Researcher: The target is an AMP-binding enzyme from Actinomycetes: MIVGRIKDVINRAGEKVSAEEVERQLRTHPAVQDAAVIGVADTVLGERTYAFVVLDQADIRPSAMKEFLRGRGLATYKIPDRLIPVPQLPRTPMGKVDKKALRKLAPAVE

The starting nanobody, numbered sequentially along its chain, is: QVQLQESGGGLVQPGGSLRLSCAASGLTLDDYVIGWFRQAPGKEREFVAMIYWVIDITDYADSVKGRFTISRDNGKNTVYLQMDSLKPEDTAVYYCAARRISDDSLGPRGGFSSWGQGTQVTVSS

Computed backbone of the complex, before any changes:
Amino acid sequence: MIVGRIKDVINRAGEKVSAEEVERQLRTHPAVQDAAVIGVADTVLGERTYAFVVLDQADIRPSAMKEFLRGRGLATYKIPDRLIPVPQLPRTPMGKVDKKALRKLAPAVE
Amino acid sequence: QVQLQESGGGLVQPGGSLRLSCAASGLTLDDYVIGWFRQAPGKEREFVAMIYWVIDITDYADSVKGRFTISRDNGKNTVYLQMDSLKPEDTAVYYCAARRISDDSLGPRGGFSSWGQGTQVTVSS
Repeated sequence: MIVGRIKDVINRAGEKVSAEEVERQLRTHPAVQDAAVIGVADTVLGERTYAFVVLDQADIRPSAMKEFLRGRGLATYKIPDRLIPVPQLPRTPMGKVDKKALRKLAPAVE
Repeated sequence: QVQLQESGGGLVQPGGSLRLSCAASGLTLDDYVIGWFRQAPGKEREFVAMIYWVIDITDYADSVKGRFTISRDNGKNTVYLQMDSLKPEDTAVYYCAARRISDDSLGPRGGFSSWGQGTQVTVSS
């Protein structure tokens, strides 16, 4: 079985980060309704890891979410560099998360 | 800071429609979320709708879903709130607001720091 798409591997300073692994771990948090993880081009690291999360009305700081991931045993280099709450994830007509649309938000965060 | 100018308020009968405009001046809006809030007399200001400028992500308060539509015109740096099927309960001063997109935010509806002066909407029965 193919688990996620092969091109959803983020190369962060030579470390391979599976977007799907991080998304799955985020979805285990009780406040997270949905999550999408992307790699964003970075002049220093090659790519940075950005996570977009849909929260169910809970106020949760990005730092608390990162601590949650550490508590799940996620390796430090897999913890997202940016964690951004959104009210919903954009979707393609086929119903998949539109990661190209999400990449348009990345410069605004920086 | 972004400067915001609302227009389009007025008096309308129940069941009627209005379109509010929010002109944003100064900087490019790519970094911003633009929203509408309203405040009726004696009540706290409440969230109505918002739109992310750079992509078409929107959010609406439950009380206006299906009746109000937020949209933008990139060329005019303007956000619109189309208000259909208006009810007396929609009577309020409507404020346009803006915030930057940030990973500091705890939730998507909070953190608006730039505000317009408001425009009155009155729905008289």

Modeller: Every structure and effect described here comes from computational prediction, not measurement.

Researcher: What does I57A+D103K do?

Modeller: This mutant is a far poorer predicted binder, with no reliable pose. In the starting nanobody, Ile57 in CDR2 rests against target Pro87, Gln88 and Pro90, and Asp103 in CDR3 forms a salt bridge with target Arg82. Lost packing, charge repulsion or both could be responsible.

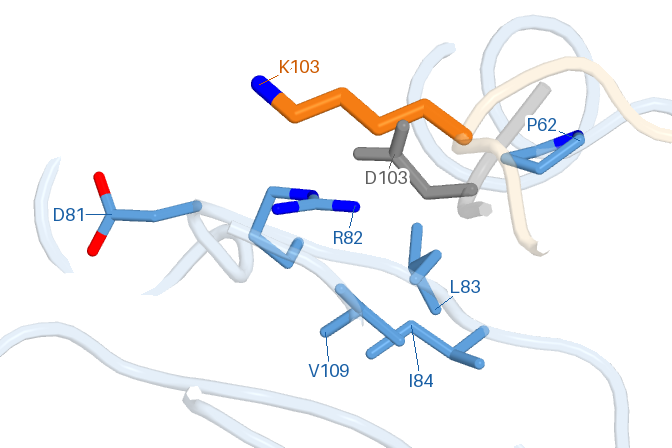
D103K near target Arg82, with the old side chain gray, the new one orange and target residues blue. Only one of the repeated predictions is pictured each time, with dashes for its possible hydrogen bonds; the text goes by what most predictions agree on, which may be fewer bonds.

Researcher: And G107N?

Modeller: It is predicted to be helpful and becomes the baseline. Gly107 in CDR3 has no stable contact, whereas asparagine reaches target Gln57, and the neighbouring Leu106 gains target Val53. These gains apparently outweigh losing the Asp103 salt bridge and the contact between binder Asp31 and target Ala108.

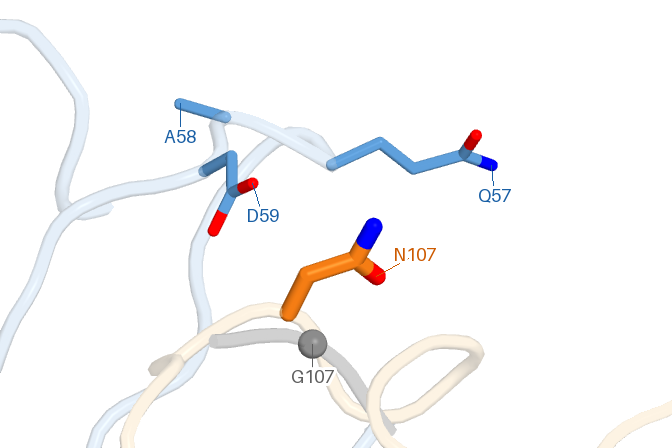
G107N beside target Gln57, Ala58 and Asp59.

Researcher: How does Y52D+L106Y fare?

Modeller: It is predicted to be very harmful, leaving no dependable pose. Tyr52 in CDR2 hydrogen-bonds to the target's Pro85 backbone and lies against its Val86, Pro87 and Leu105. Binder Leu106 nestles among target Val53, Leu55, Ile60, Met65 and Leu83. Aspartate probably suits the first surface badly, and tyrosine may crowd the second.

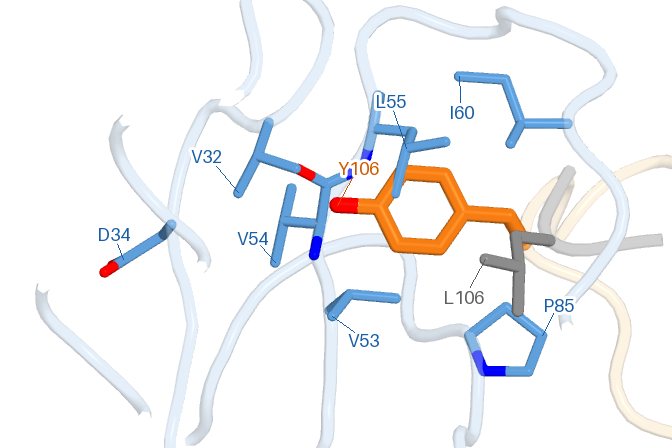
L106Y laid onto the earlier pose, near target Val53, Leu55 and Ile60.

Researcher: What about S102P+N107R?

Modeller: That is a poorer predicted binder. Binder residue 102 trades a hydrogen bond to target Arg82 for packing on Ile84, and residue 107 moves from target Gln57 to Asp59. Binder Leu106 loses target Val53 and Leu55, so a disturbed CDR3 may be the cost.

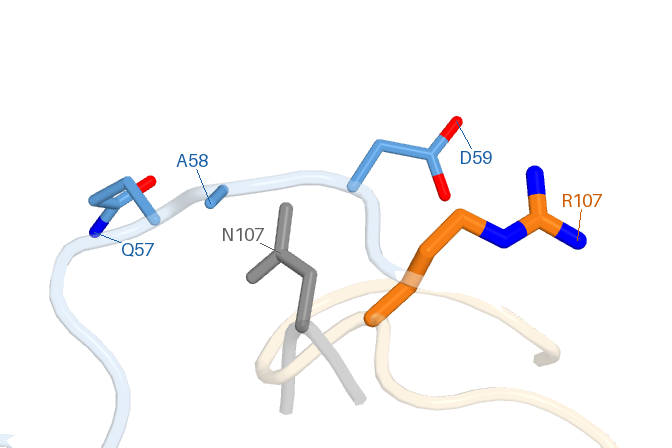
N107R beside target Gln57, Ala58 and Asp59.

Researcher: Y52I+R99W+S102W?

Modeller: The combination is predicted to be very harmful, and its placement is uncertain. It removes the hydrogen-bonding groups of binder Tyr52 and Ser102 and puts a bulky ring in place of Arg99, which only grazes target Pro85. Their effects cannot be separated.

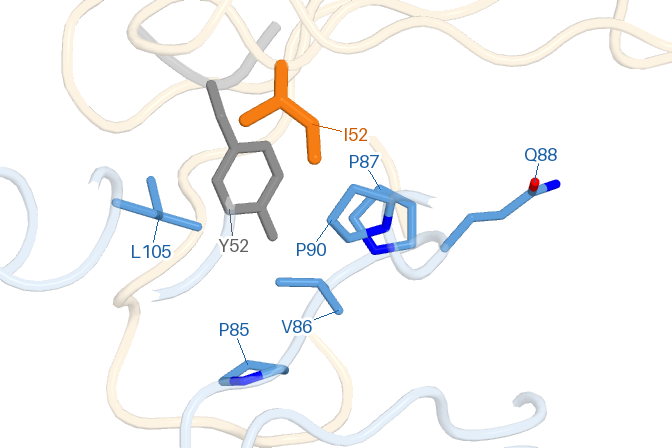
Y52I near target Pro85, Val86, Pro87 and Leu105.

Researcher: What happens with I55F?

Modeller: Alone, it gives a far poorer predicted binder without a reliable pose. Ile55 in CDR2 sits against Lys104 and Leu105 on a target helix. Phenylalanine is also hydrophobic, so the trouble is probably its size or shape.

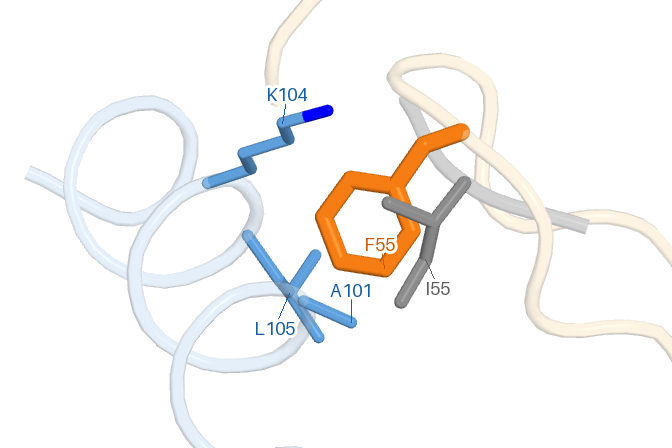
I55F beside target Ala101, Lys104 and Leu105.

Researcher: And S105V?

Modeller: It is predicted to be harmless but no improvement, so the baseline keeps serine. Binder Ser105 hydrogen-bonds to target Asp59, while valine merely brushes target Pro85. Other contacts shift too, but that bond appears dispensable.

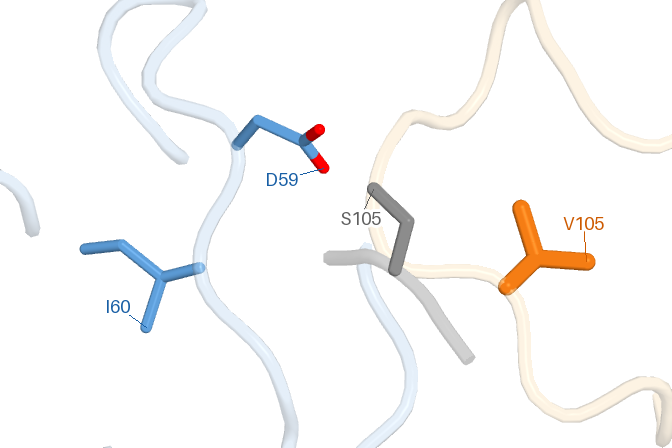
S105V near target Asp59 and Ile60.

Researcher: What comes of T58N+N107F+P108D?

Modeller: A far poorer predicted binder, with no trustworthy pose. In the baseline, Thr58 makes a backbone hydrogen bond to target Gln88, Asn107 touches target Gln57, and Pro108 covers target Pro85, Val86 and Pro87. A charge against that nonpolar stretch is a plausible culprit, though not an isolated one.

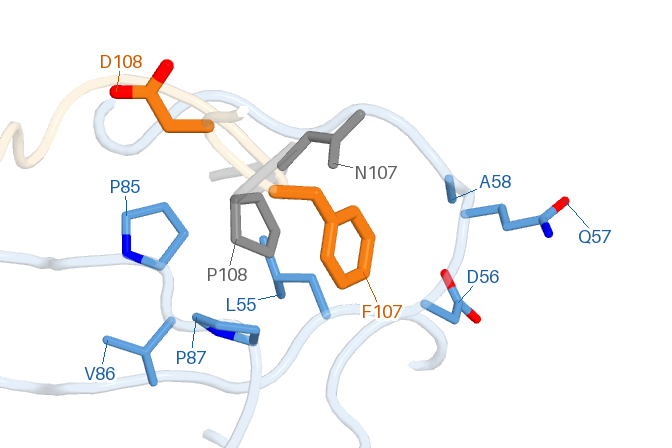
N107F and P108D near target Gln57, Pro85, Val86 and Pro87.

Researcher: How about I55L+D103F+L106K?

Modeller: This is predicted to be very harmful, and no convincing pose emerges. Binder Asp103 only skims target Pro62, but Ile55 changes shape against the target helix, and lysine brings charge to Leu106's largely hydrophobic pocket. I suspect the lysine most.

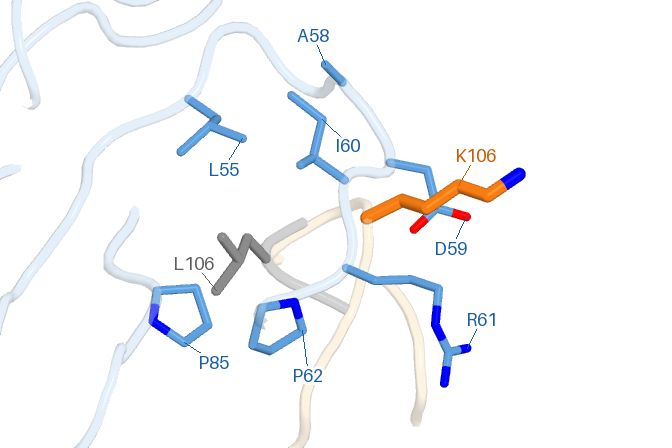
L106K laid onto the earlier pose, near target Leu55, Ile60 and Arg61.

Researcher: I57F+I101V?

Modeller: The pair makes a far poorer predicted binder. Binder Phe57 keeps target Pro87 and gains Val86 but loses Pro90. In CDR3, Val101 settles on target Leu105, which isoleucine only grazes. These modest changes don't explain so large a drop.

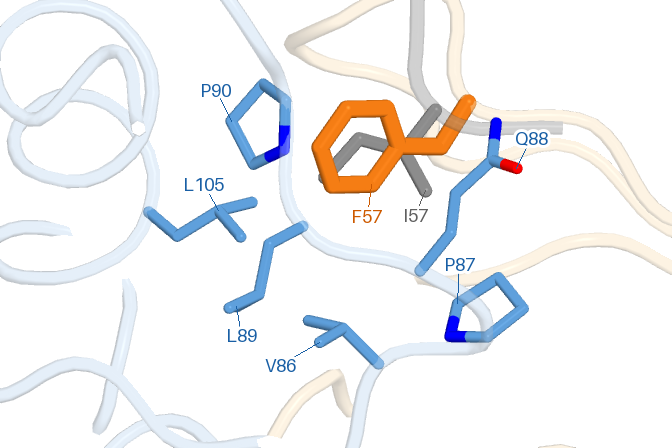
I57F near target Val86, Pro87 and Pro90.

Researcher: And I101V+R109Q?

Modeller: It is predicted to be harmful. Binder Val101 again meets target Leu105, and Gln109 loses arginine's faint touch on target Gln57. Valine is common to this mutant and the previous one, so it may contribute, but it never appears alone.

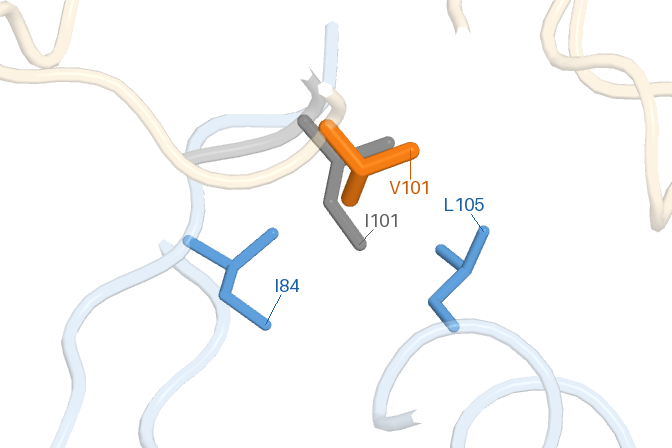
I101V near target Ile84 and Leu105.

Researcher: What does Y52E do?

Modeller: It yields a far poorer predicted binder. Glutamate loses the hydrogen bond to the target's Pro85 backbone and the packing on its Val86 and Pro87, and hardly reaches its Leu105. The Asp103 salt bridge returns without compensating. Tyrosine's ring and hydroxyl both seem suited to this spot.

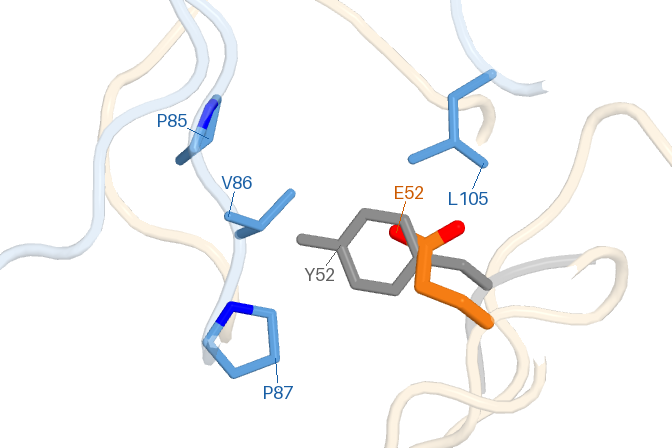
Y52E near target Pro85, Val86, Pro87 and Leu105.

Researcher: S102Y?

Modeller: The mutation is predicted to be harmless, and the baseline stands. Tyrosine leans on target Arg82 instead of hydrogen-bonding to it, apparently an even trade.

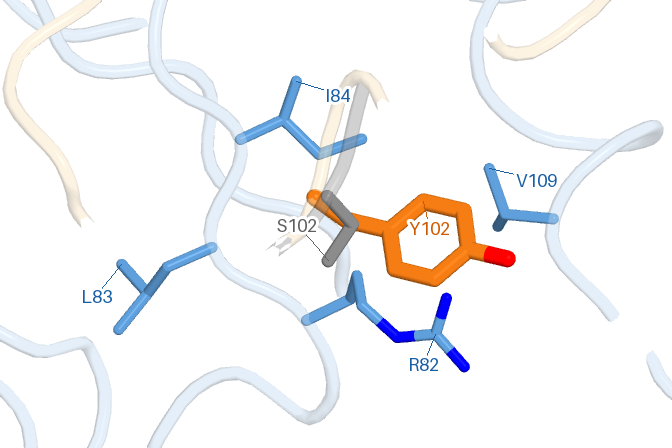
S102Y near target Arg82, Ile84 and Val109.

Researcher: What about P108A+G110L?

Modeller: This mutant is a better predicted binder and the new baseline. Binder Ala108 keeps proline's contacts with target Pro85, Val86 and Pro87, while Leu110 reaches target Asp59, which glycine does not. Binder Asn107 now hydrogen-bonds to the target's Gln57 backbone, Ser102 meets target Val109, and Asp31 regains target Ala108. CDR3 may be seating better, through either mutation or both.

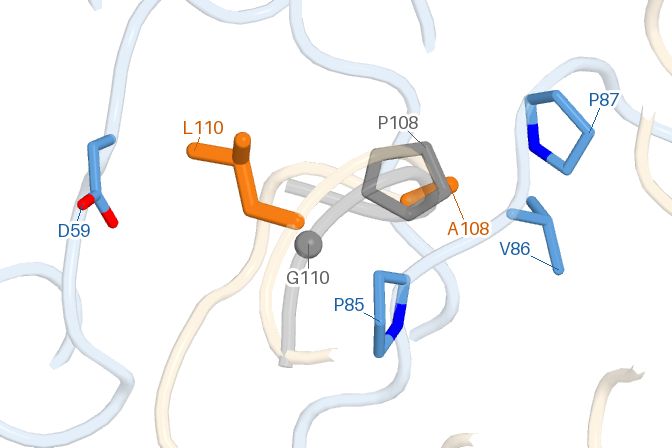
P108A and G110L near target Asp59, Pro85, Val86 and Pro87.

Researcher: And D31M+L106E?

Modeller: Together they are predicted to be harmful. Met31 in CDR1 still touches target Ala108. Binder Glu106 keeps the backbone hydrogen bond to target Ile60 and forms a salt bridge with Arg61, but gives up target Val53, Leu55, Met65 and Leu83. The charge pair probably cannot repay that lost packing.

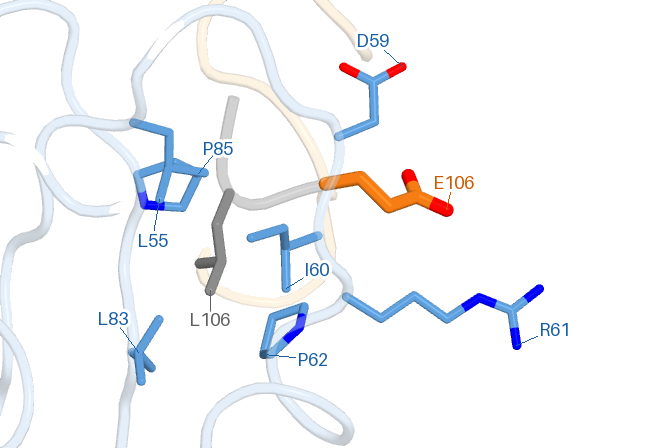
L106E near target Leu55, Ile60, Arg61 and Leu83.

Researcher: How does D31K+I57L+R99K fare?

Modeller: It is predicted to be helpful, and all three mutations join the baseline. Binder Leu57 adds target Val86 and Gln88 while keeping Pro87 and Pro90. Lys31 stays on target Ala108, Lys99 has no lasting contact, and Tyr52 loses target Leu105. Leucine's wider coverage is a plausible reason, but nothing isolates it.

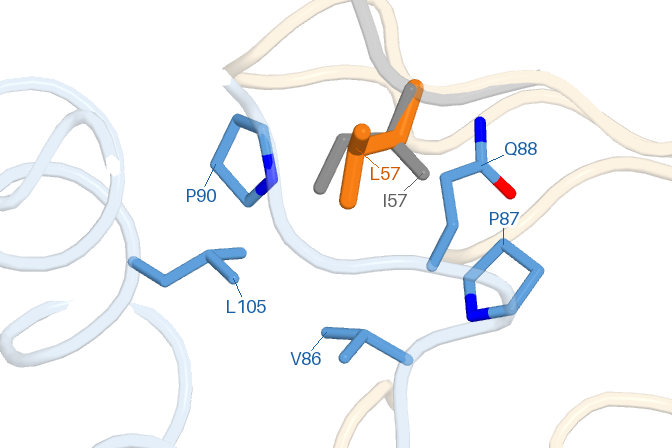
I57L near target Val86, Pro87, Gln88 and Pro90.

Researcher: D59S+R100D+N107L?

Modeller: That gives a poorer predicted binder with a shifted pose. Binder Ser59 hydrogen-bonds to target Gln88 instead of resting on Pro87, and Asp100 loses arginine's slight contact with target Glu110. Binder Leu107 abandons asparagine's hydrogen bonds to the backbone of target Asp56, Gln57 and Ala58 and enters the pocket Leu106 fills in the baseline. Tyr52 loses its hydrogen bond too, suggesting the shift costs more than it gains.

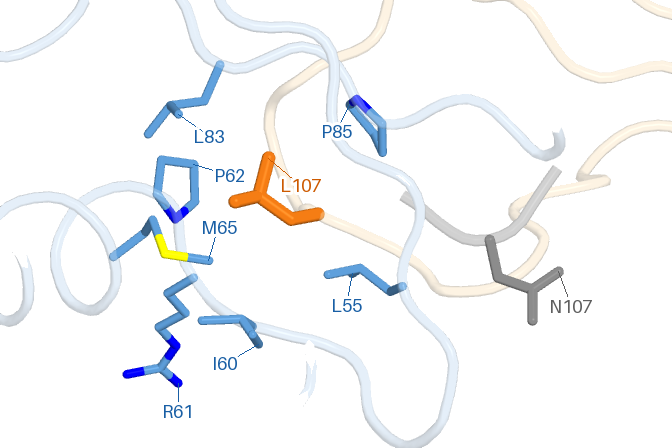
N107L near target Ile60, Met65 and Leu83, with the old binder laid onto the new pose.

Researcher: What about T28D+I34L+S102V?

Modeller: The set is predicted to be harmless, and none of it is kept. CDR1 positions 28 and 34 make no steady target contact before or after. Binder Val102 adds target Ile84 to Val109, while Leu106 loses packing on target Ile60.

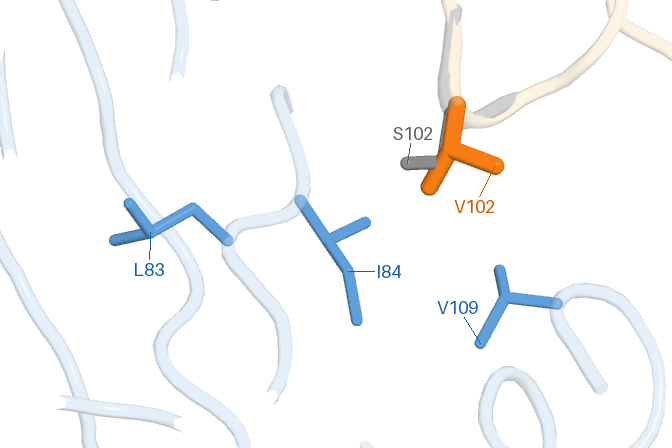
S102V near target Leu83, Ile84 and Val109.

Researcher: And L106Q?

Modeller: Glutamine makes a poorer predicted binder. It retains target Ile60, Arg61 and Pro62 but loses Val53, Leu55, Met65 and Leu83, along with the backbone hydrogen bond. As a lone mutation, it supports the idea that this pocket prefers an aliphatic side chain.

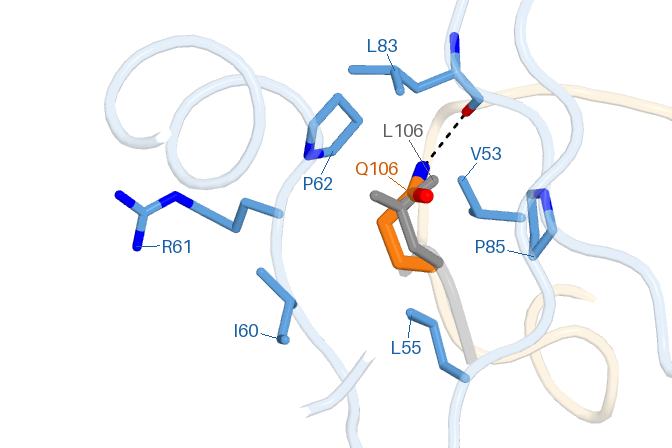
L106Q near target Val53, Leu55, Ile60 and Leu83.

Researcher: Which design is best overall?

Modeller: The baseline carrying D31K+I57L+R99K+G107N+P108A+G110L is a far better predicted binder than the start, with a confidently modelled interface.

Its sequence is: QVQLQESGGGLVQPGGSLRLSCAASGLTLDKYVIGWFRQAPGKEREFVAMIYWVIDLTDYADSVKGRFTISRDNGKNTVYLQMDSLKPEDTAVYYCAAKRISDDSLNARLGFSSWGQGTQVTVSS

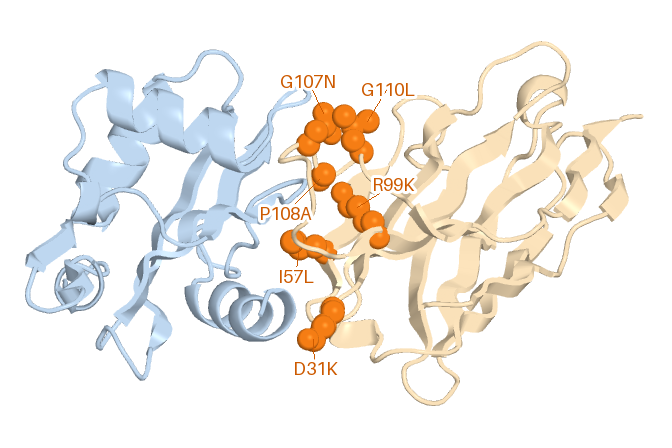
The final complex, with the target pale blue, the binder pale orange and side chains changed from the start as orange spheres.

Researcher: What does this target want from a binder?

Modeller: The predictions favor closely fitted hydrophobic packing supported by hydrogen bonds to the target's backbone. In CDR2, that means Tyr52 against target Pro85 to Pro87, Ile55 on the helix at Lys104 and Leu105, and an aliphatic residue such as Leu57 over the Pro87 loop. In CDR3, it means Leu106 in the pocket around target Val53, Leu55 and Met65, with Asn107 bonding to the loop from Asp56 to Ala58. Ala108 and Leu110 are favored as a pair, and positions 102 and 105 tolerate some change.

The predictions argue against acidic residues at binder position 52, a ring at 55, and polar or charged residues at 106. More tentatively, they disfavor alanine or phenylalanine at 57 and charge at 108. They also suggest that a salt bridge is a poor exchange for well-fitted packing here.